The binder covers a patch of a thiol:disulfide interchange protein from an Alphaproteobacteria bacterium, where loops and short stretches of helix present tyrosines, histidines and a scattering of charges.

The target sequence is: MKKWQFVLAGALVSLNAFAAPMTIDVKTLPMDLSFERVKGDGSRNMYLFCDLDCSHCQRTESFLHSLDNVKIHTFVMPVASYHPDAPRKTNAIWCSEDKVKAWQEWYDMRALPADAKDCAAPLEKIDEYAHGQGIYLPAVIFEDGTTYTAEDFIYATRTPEMLKSLLDEHSAKKK

The starting binder, a 68-residue minibinder, is: MTAEERVARVFAEYRRRHPNFLREPLPPAALASLRERIRGEIRRARASSAEEGEEAADDAEVEDFIPF

Predicted structure:
Amino acid sequence: MKKWQFVLAGALVSLNAFAAPMTIDVKTLPMDLSFERVKGDGSRNMYLFCDLDCSHCQRTESFLHSLDNVKIHTFVMPVASYHPDAPRKTNAIWCSEDKVKAWQEWYDMRALPADAKDCAAPLEKIDEYAHGQGIYLPAVIFEDGTTYTAEDFIYATRTPEMLKSLLDEHSAKKK
Amino acid sequence: MTAEERVARVFAEYRRRHPNFLREPLPPAALASLRERIRGEIRRARASSAEEGEEAADDAEVEDFIPF
């Protein structure tokens, strides 16, 4: 009693909608764990989570020159499991006399400050916040809380024009 | 369907099987399989486009789709 019927493999193509961006309440951001760069009048806010060894963060940094009228808040979040030397480099930048200058010199010249002896960047706190919110690297949060994380970030921000359009769309114009 | 849309579906599948894979690495064999899945999806997207044909993706193109 063996009836093996030929089962036509029906190709059930499940068309998943593109994942909608997630939303984070920007009032929950641990702002004392970030550093700020101001462009123009600084009237808008944008929040980045980046690992300095991530090539997509390198690409995004090059796009920032095309933005205006925004405060760019950066949370440094090295992922040692993918980038083993990123925590050391991040700590050197965070603990330097001028975090913003050191961060920019890394991107411009691959230059690092000396390793710090008696200072530790708050990497565990940043990591705990990010993963508690569902933020994975790389990520951007806009002023209305719209958040792009991981591959959604990469795919939504491939050009400086795409990043600028998202900033313009998701920044509150009124108070 | 674009290569990005195809690959996003692959990532959705991998998240279901490995909920924290973007935080904790996949085993080496699973990571190699993921990369080959992505390569395949890029190829399929190109094959469906009259402008690009059936060009194989190189390793750099595959890595460009990966957030880590």

Nothing here is measured in a lab: every structure and outcome is a computed prediction. Each variant is built on, and compared with, the best design so far, called the parent sequence.

Binder Glu4, in the first helix, lies against target Tyr155 and pairs with Arg158. Binder Arg9 has no steady contact, and loop residue Pro25 rests on target Ser81 and Tyr82. Does a variant with E4A, R9L and P25L bind less or more avidly?

Much less avidly, by prediction, and no reliable complex emerges. Alanine cannot form the salt bridge, which may contribute.

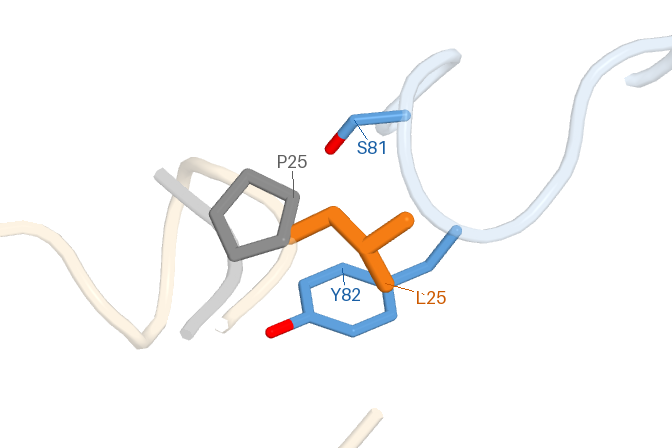
P25L beside target Ser81 and Tyr82, with the old side chain gray, the new one orange and target residues blue. The close-ups each come from a single predicted structure, whose polar contacts are dashed; only those that persist from model to model count as bonds in the text.

Binder Val7, a helical turn from Glu4, only grazes target Tyr155. Is E4R with V7E an upgrade?

No, a large predicted downgrade, with no dependable placement. An arginine facing target Arg158 plausibly turns attraction into repulsion.

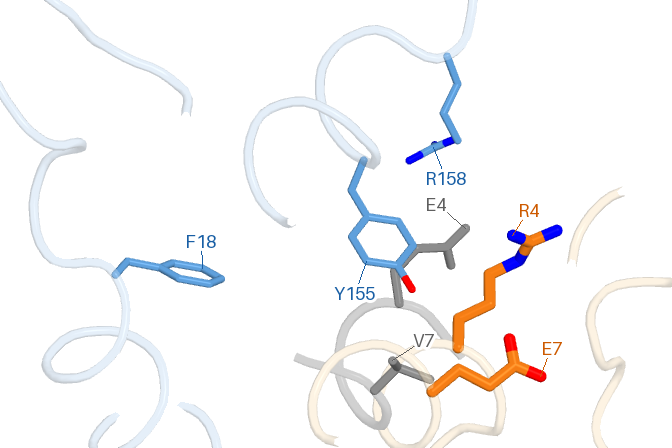
E4R and V7E near target Phe18, Tyr155 and Arg158.

Binder Phe11, also in the first helix, leans on target Glu151. Arg23, in the binder's loop, pairs with target Asp127 and lies across His131 and Tyr136. What would you expect from F11H and R23Q?

Expect far weaker binding; the model cannot settle on an arrangement. Glutamine lacks the charge and histidine is more polar than phenylalanine, so either could be responsible.

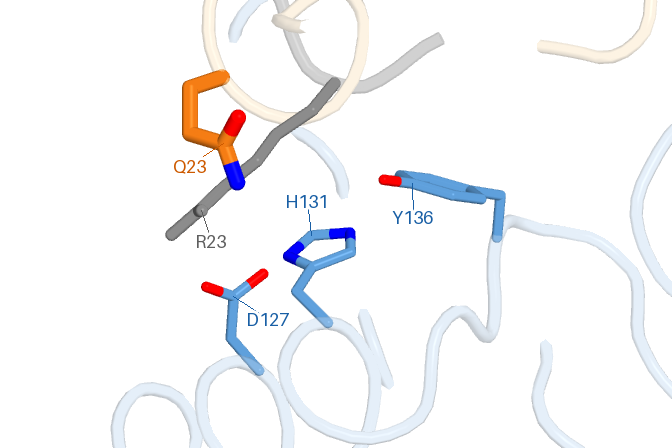
R23Q, overlaid on the parent's pose, with target Asp127, His131 and Tyr136.

Binder Ala8 brushes target Tyr155, while Ser33, in the second helix, has no lasting contact. Suppose we swap in A8S and S33A. Would that help?

Yes, a large predicted upgrade, and this becomes the parent sequence. Ser8 lightly touches target Glu151, Asp152 and Tyr155, and Ala33 stays clear. A hydroxyl may suit those acidic neighbors, and alanine may steady the helix, but such faint contacts hardly explain the gain.

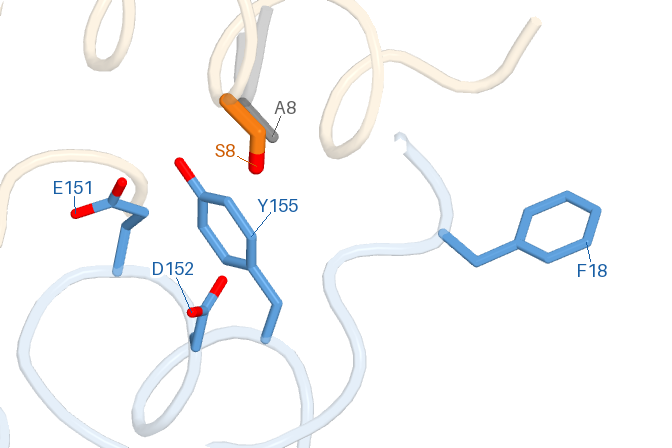
A8S among target Phe18, Glu151, Asp152 and Tyr155.

Binder Glu63, in the third helix, skims target His56, while Glu4 and Phe11 keep their partners. Do E4D, F11Y and E63Q strengthen the hold?

No, predicted binding gets much weaker. Yet all three positions retain their contacts, and binder Val7 now rests on target Tyr155. The contacts leave this unexplained.

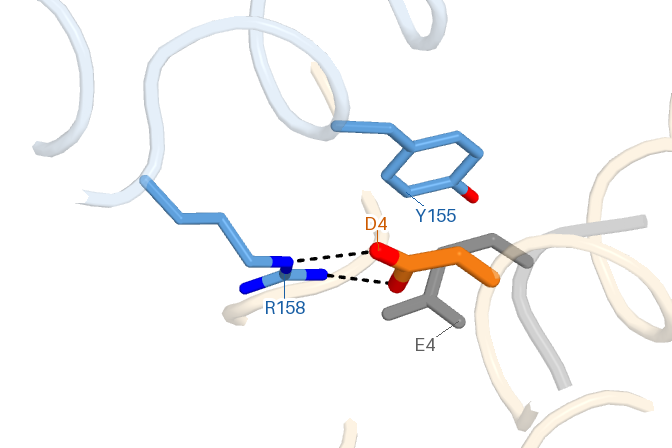
E4D with target Tyr155 and Arg158.

Binder Arg23 now also bonds through the backbone to target Ser81. Its neighbor Glu24 grazes Ser81 and Tyr82, and Ser8 keeps its light touches. Do S8A, R23D and E24R affect binding?

They seem to: computed binding weakens sharply. Asp23 keeps Ser81 and Tyr136 and hydrogen-bonds to His131, but the salt bridge to Asp127 disappears. Arg24 remains peripheral, Ala8 loses Asp152, and binder Glu5 meets target Phe18. Both the charge reversal at 23 and the loss of Ser8 are suspects.

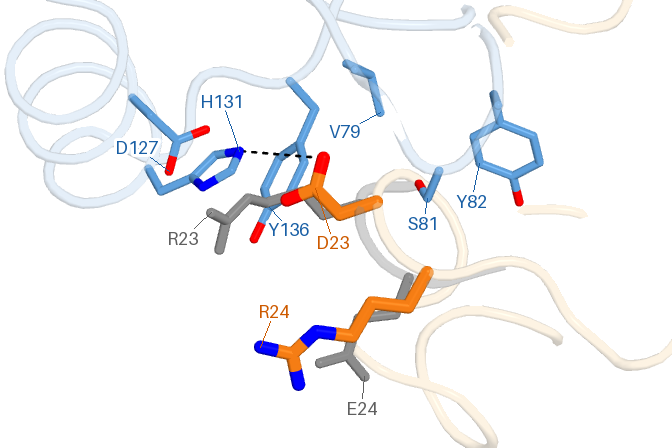
R23D and E24R near target Ser81, Tyr82, Asp127, His131 and Tyr136.

Binder Leu22 sits on target Tyr136, beside Arg23. Phe65, in the third helix, rests on target Tyr155 and makes a backbone hydrogen bond with it. Do L22M, R23E and F65R make binding less or more avid?

Far less avid, the prediction says, and the placement is uncertain. Glu23 would face the like charge of target Asp127, and Arg65 would approach target Arg158.

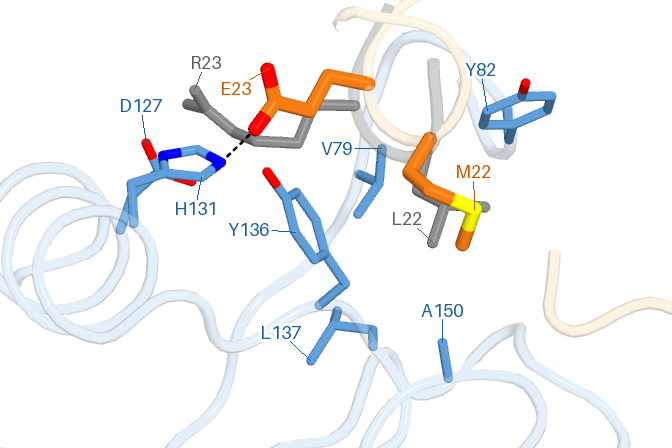
R23E and L22M near target Asp127, His131 and Tyr136.

Binder Phe21 makes a backbone hydrogen bond to target Tyr82, terminal Phe68 presses on that same residue, and Phe65 covers Tyr155. Is the set F21M, F65D and F68H an upgrade?

No, a steep computed downgrade, without a trustworthy complex. Replacing three phenylalanines probably sacrifices too much nonpolar packing.

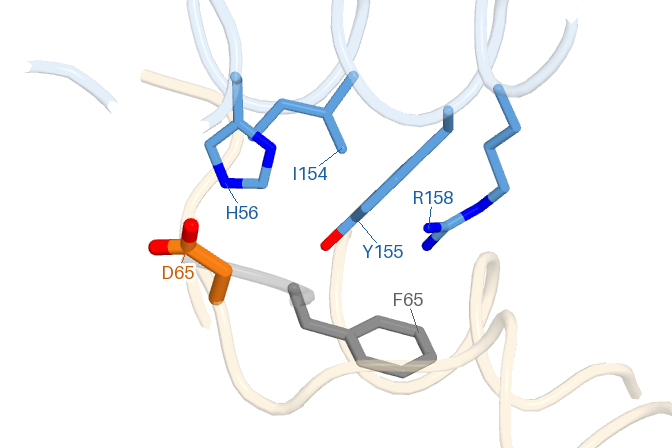
F65D, overlaid on the parent's pose, with target His56, Ile154, Tyr155 and Arg158.

In the binder's tail, Pro67 nestles against target Ala150 and Ile154, while Phe11 meets Glu151. What would you expect from F11K with P67F?

Expect much weaker binding, with no convincing docking. Lysine could in principle pair with Glu151, but that may not replace a ring, and phenylalanine may crowd the proline's niche.

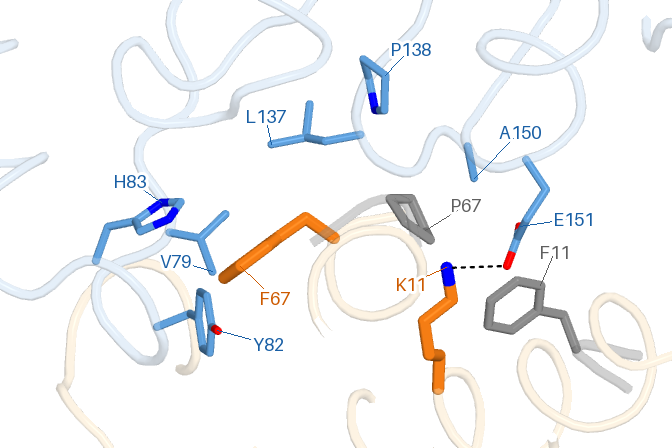
P67F and F11K near target Leu137, Pro138, Ala150 and Glu151.

Binder Pro19, in the loop, just reaches target Tyr136. Suppose P19L accompanies F11R at the Glu151 contact. Would binding benefit?

No, it is a large predicted downgrade, and the complex is unresolved. Again, offering Glu151 a positive charge does not appear to compensate, though losing proline may also loosen the loop.

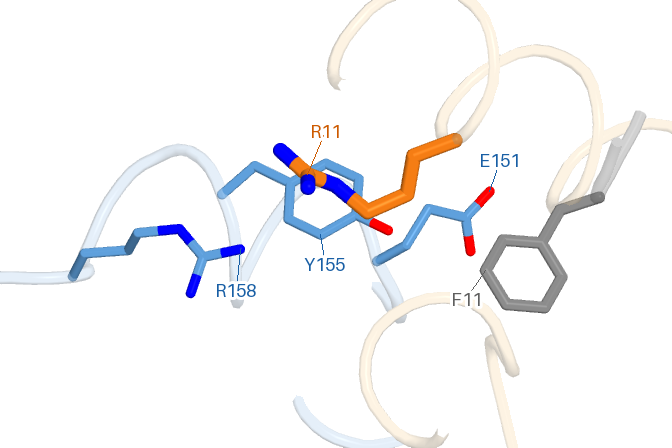
F11R, overlaid on the parent's pose, with target Glu151, Tyr155 and Arg158.

Binder Glu4, Val7 and Phe65 all border target Tyr155. Do E4D, V7A and F65L tighten the grip?

No, modelled binding is weaker, though the drop is more moderate. All three keep their contacts, but binder Pro67 loses target Ile154. Smaller side chains may support this corner less well.

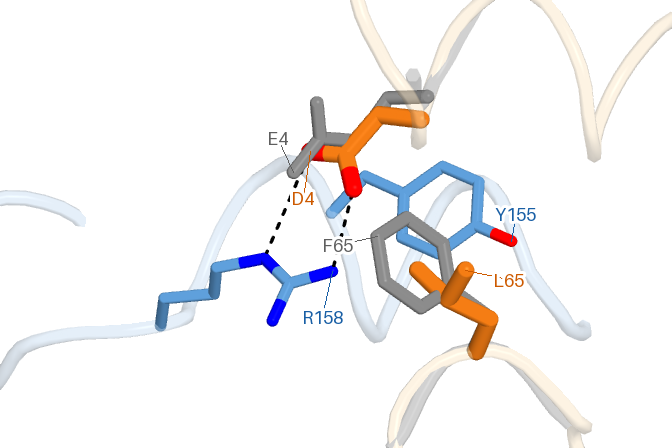
F65L and E4D with target Tyr155 and Arg158.

Binder Ser8 lies lightly against target Glu151, Asp152 and Tyr155, and Phe21 bonds to Tyr82. Do S8T and F21Y make a difference?

They seem to: predicted binding falls greatly. Thr8 touches the same residues, while Tyr21 keeps its bond and, along with binder Arg15, reaches target Tyr136. However, binder Arg23 loses Ser81 and Tyr136, and Pro25 loses Tyr82, suggesting that the loop is displaced.

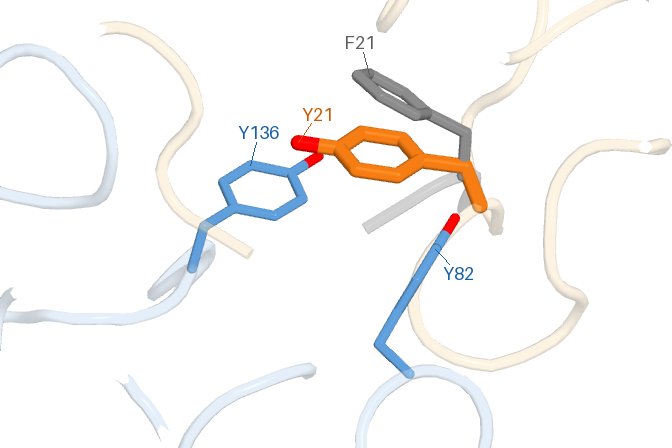
F21Y with target Tyr82 and Tyr136.

Binder Glu24 and Pro25 adjoin target Ser81 and Tyr82, and Phe65 covers Tyr155. Is binding less or more avid with E24S, P25I and F65L?

Much less avid, as modelled, with no secure placement. Leu65 allowed a complex earlier, so suspicion leans toward the loop, where isoleucine, like leucine before it, may be too bulky at 25.

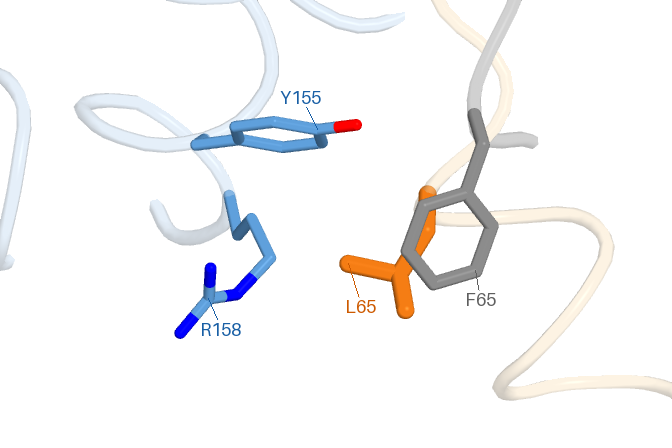
F65L with target Tyr155 and Arg158.

Binder Leu31, in the second helix, brushes target Tyr82, Glu4 pairs with Arg158, and Pro67 meets Ala150 and Ile154. Is the combination E4T, L31A and P67M an upgrade?

No, a major predicted downgrade, leaving the binding mode undefined. Losing the acid and the rigid proline could each matter.

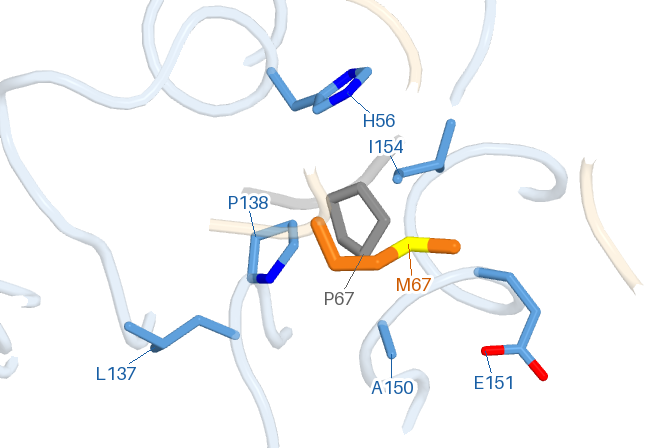
P67M near target His56, Pro138, Ala150 and Ile154.

Binder Ala57, in a loop, has no steady partner, Pro25 rests on target Ser81 and Tyr82, and Phe65 on Tyr155. What would you expect from P25G, A57V and F65Y?

Expect stronger binding, probably; this becomes the parent sequence. Gly25 makes a backbone hydrogen bond to Ser81, Tyr65 preserves the bond and packing with Tyr155, and Val57 stays clear. Binder Asn20 now hydrogen-bonds to target Tyr136, Leu31 settles on Tyr82, and Glu5 on Phe18. Glycine may let the loop seat more closely, though no substitution can be credited alone.

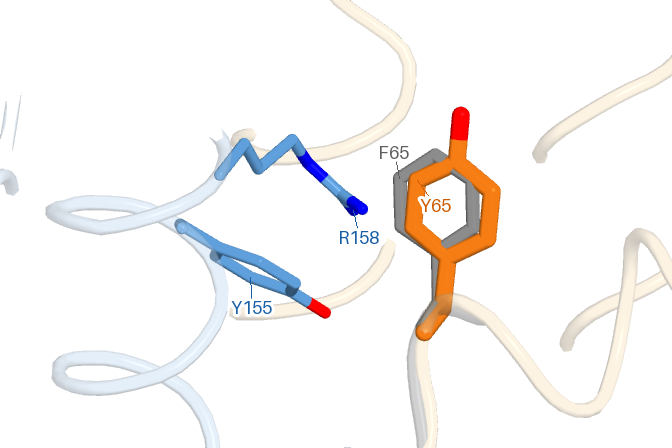
F65Y with target Tyr155 and Arg158.

Binder Glu63 now has a backbone hydrogen bond to target His56, while Ala29 and Ala30, in the second helix, make no steady contact. Suppose we introduce A29D, A30V and E63D. Would that be an upgrade?

No, the prediction is more of a wash, and the parent stays. Asp63 keeps the bond, as suits a backbone interaction, and positions 29 and 30 remain clear. The contacts just gained by binder Glu5, Asn20 and Leu31 vanish, so they may be dispensable.

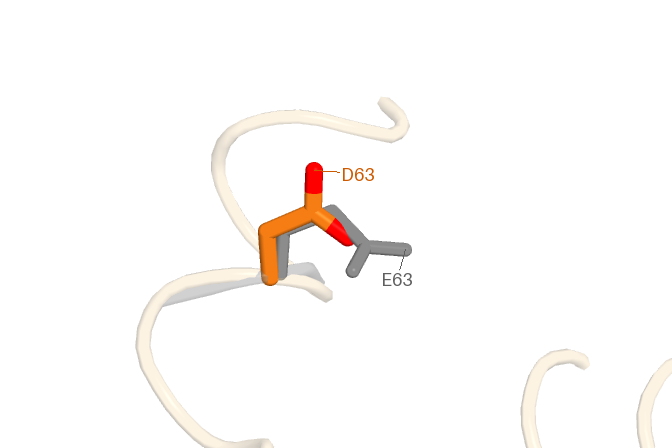
E63D, with no target residue close enough to be drawn.

Binder Leu26, in the loop, grazes target Tyr82, Phe21 bonds to it, and Phe11 leans on Glu151. Do F11G, F21I and L26A strengthen the hold?

No, predicted binding is far weaker, and no credible complex forms. Glycine removes a ring and tends to destabilize helices, while the other substitutions may reshape the loop.

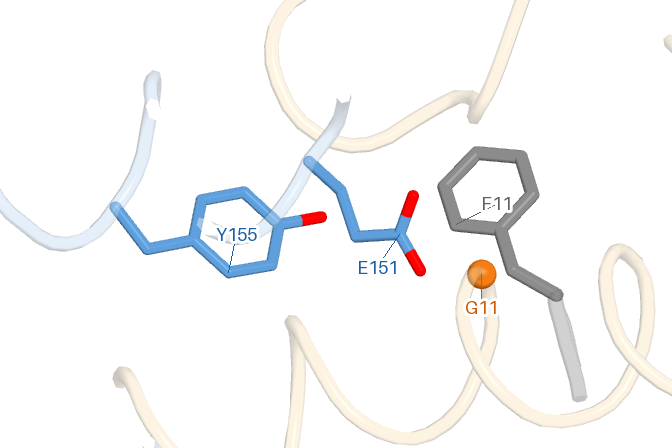
F11G, overlaid on the parent's pose, with target Glu151 and Tyr155.

The best design therefore carries A8S, S33A, P25G, A57V and F65Y. It has a confidently modelled interface and is predicted to bind far better than the start.

Its sequence is: MTAEERVSRVFAEYRRRHPNFLREGLPPAALAALRERIRGEIRRARASSAEEGEEAVDDAEVEDYIPF

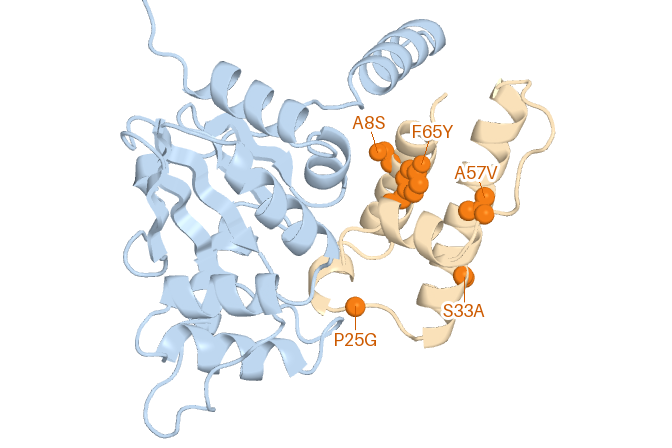
The final complex, target pale blue and binder pale orange, with side chains that differ from the start as orange spheres.

What, then, does this target want? Because substitutions always came in groups, preferences at single positions remain inferences. In the binder's first helix, the predictions favor glutamate at 4 for target Arg158, serine at 8, and phenylalanine at 11 against Glu151, with Arg15 supplying the countercharge. In the loop, they favor Phe21 by target Tyr82, Leu22 on Tyr136, an arginine at 23 spanning Asp127, His131 and Tyr136, and glycine at 25 beside Ser81. Near the binder's end, they favor an aromatic ring at 65 on target Tyr155, compact Pro67 against Ala150 and Ile154, and Phe68 on Tyr82, with backbone bonds securing His56.

The predictions discourage removing or reversing the charges at binder positions 4 and 23, adding bulk at 25 or 67, and replacing the interface phenylalanines with charged or smaller residues. Even the added hydroxyl of tyrosine appears only in poorer variants at 11 and 21, although it is part of the best design at 65.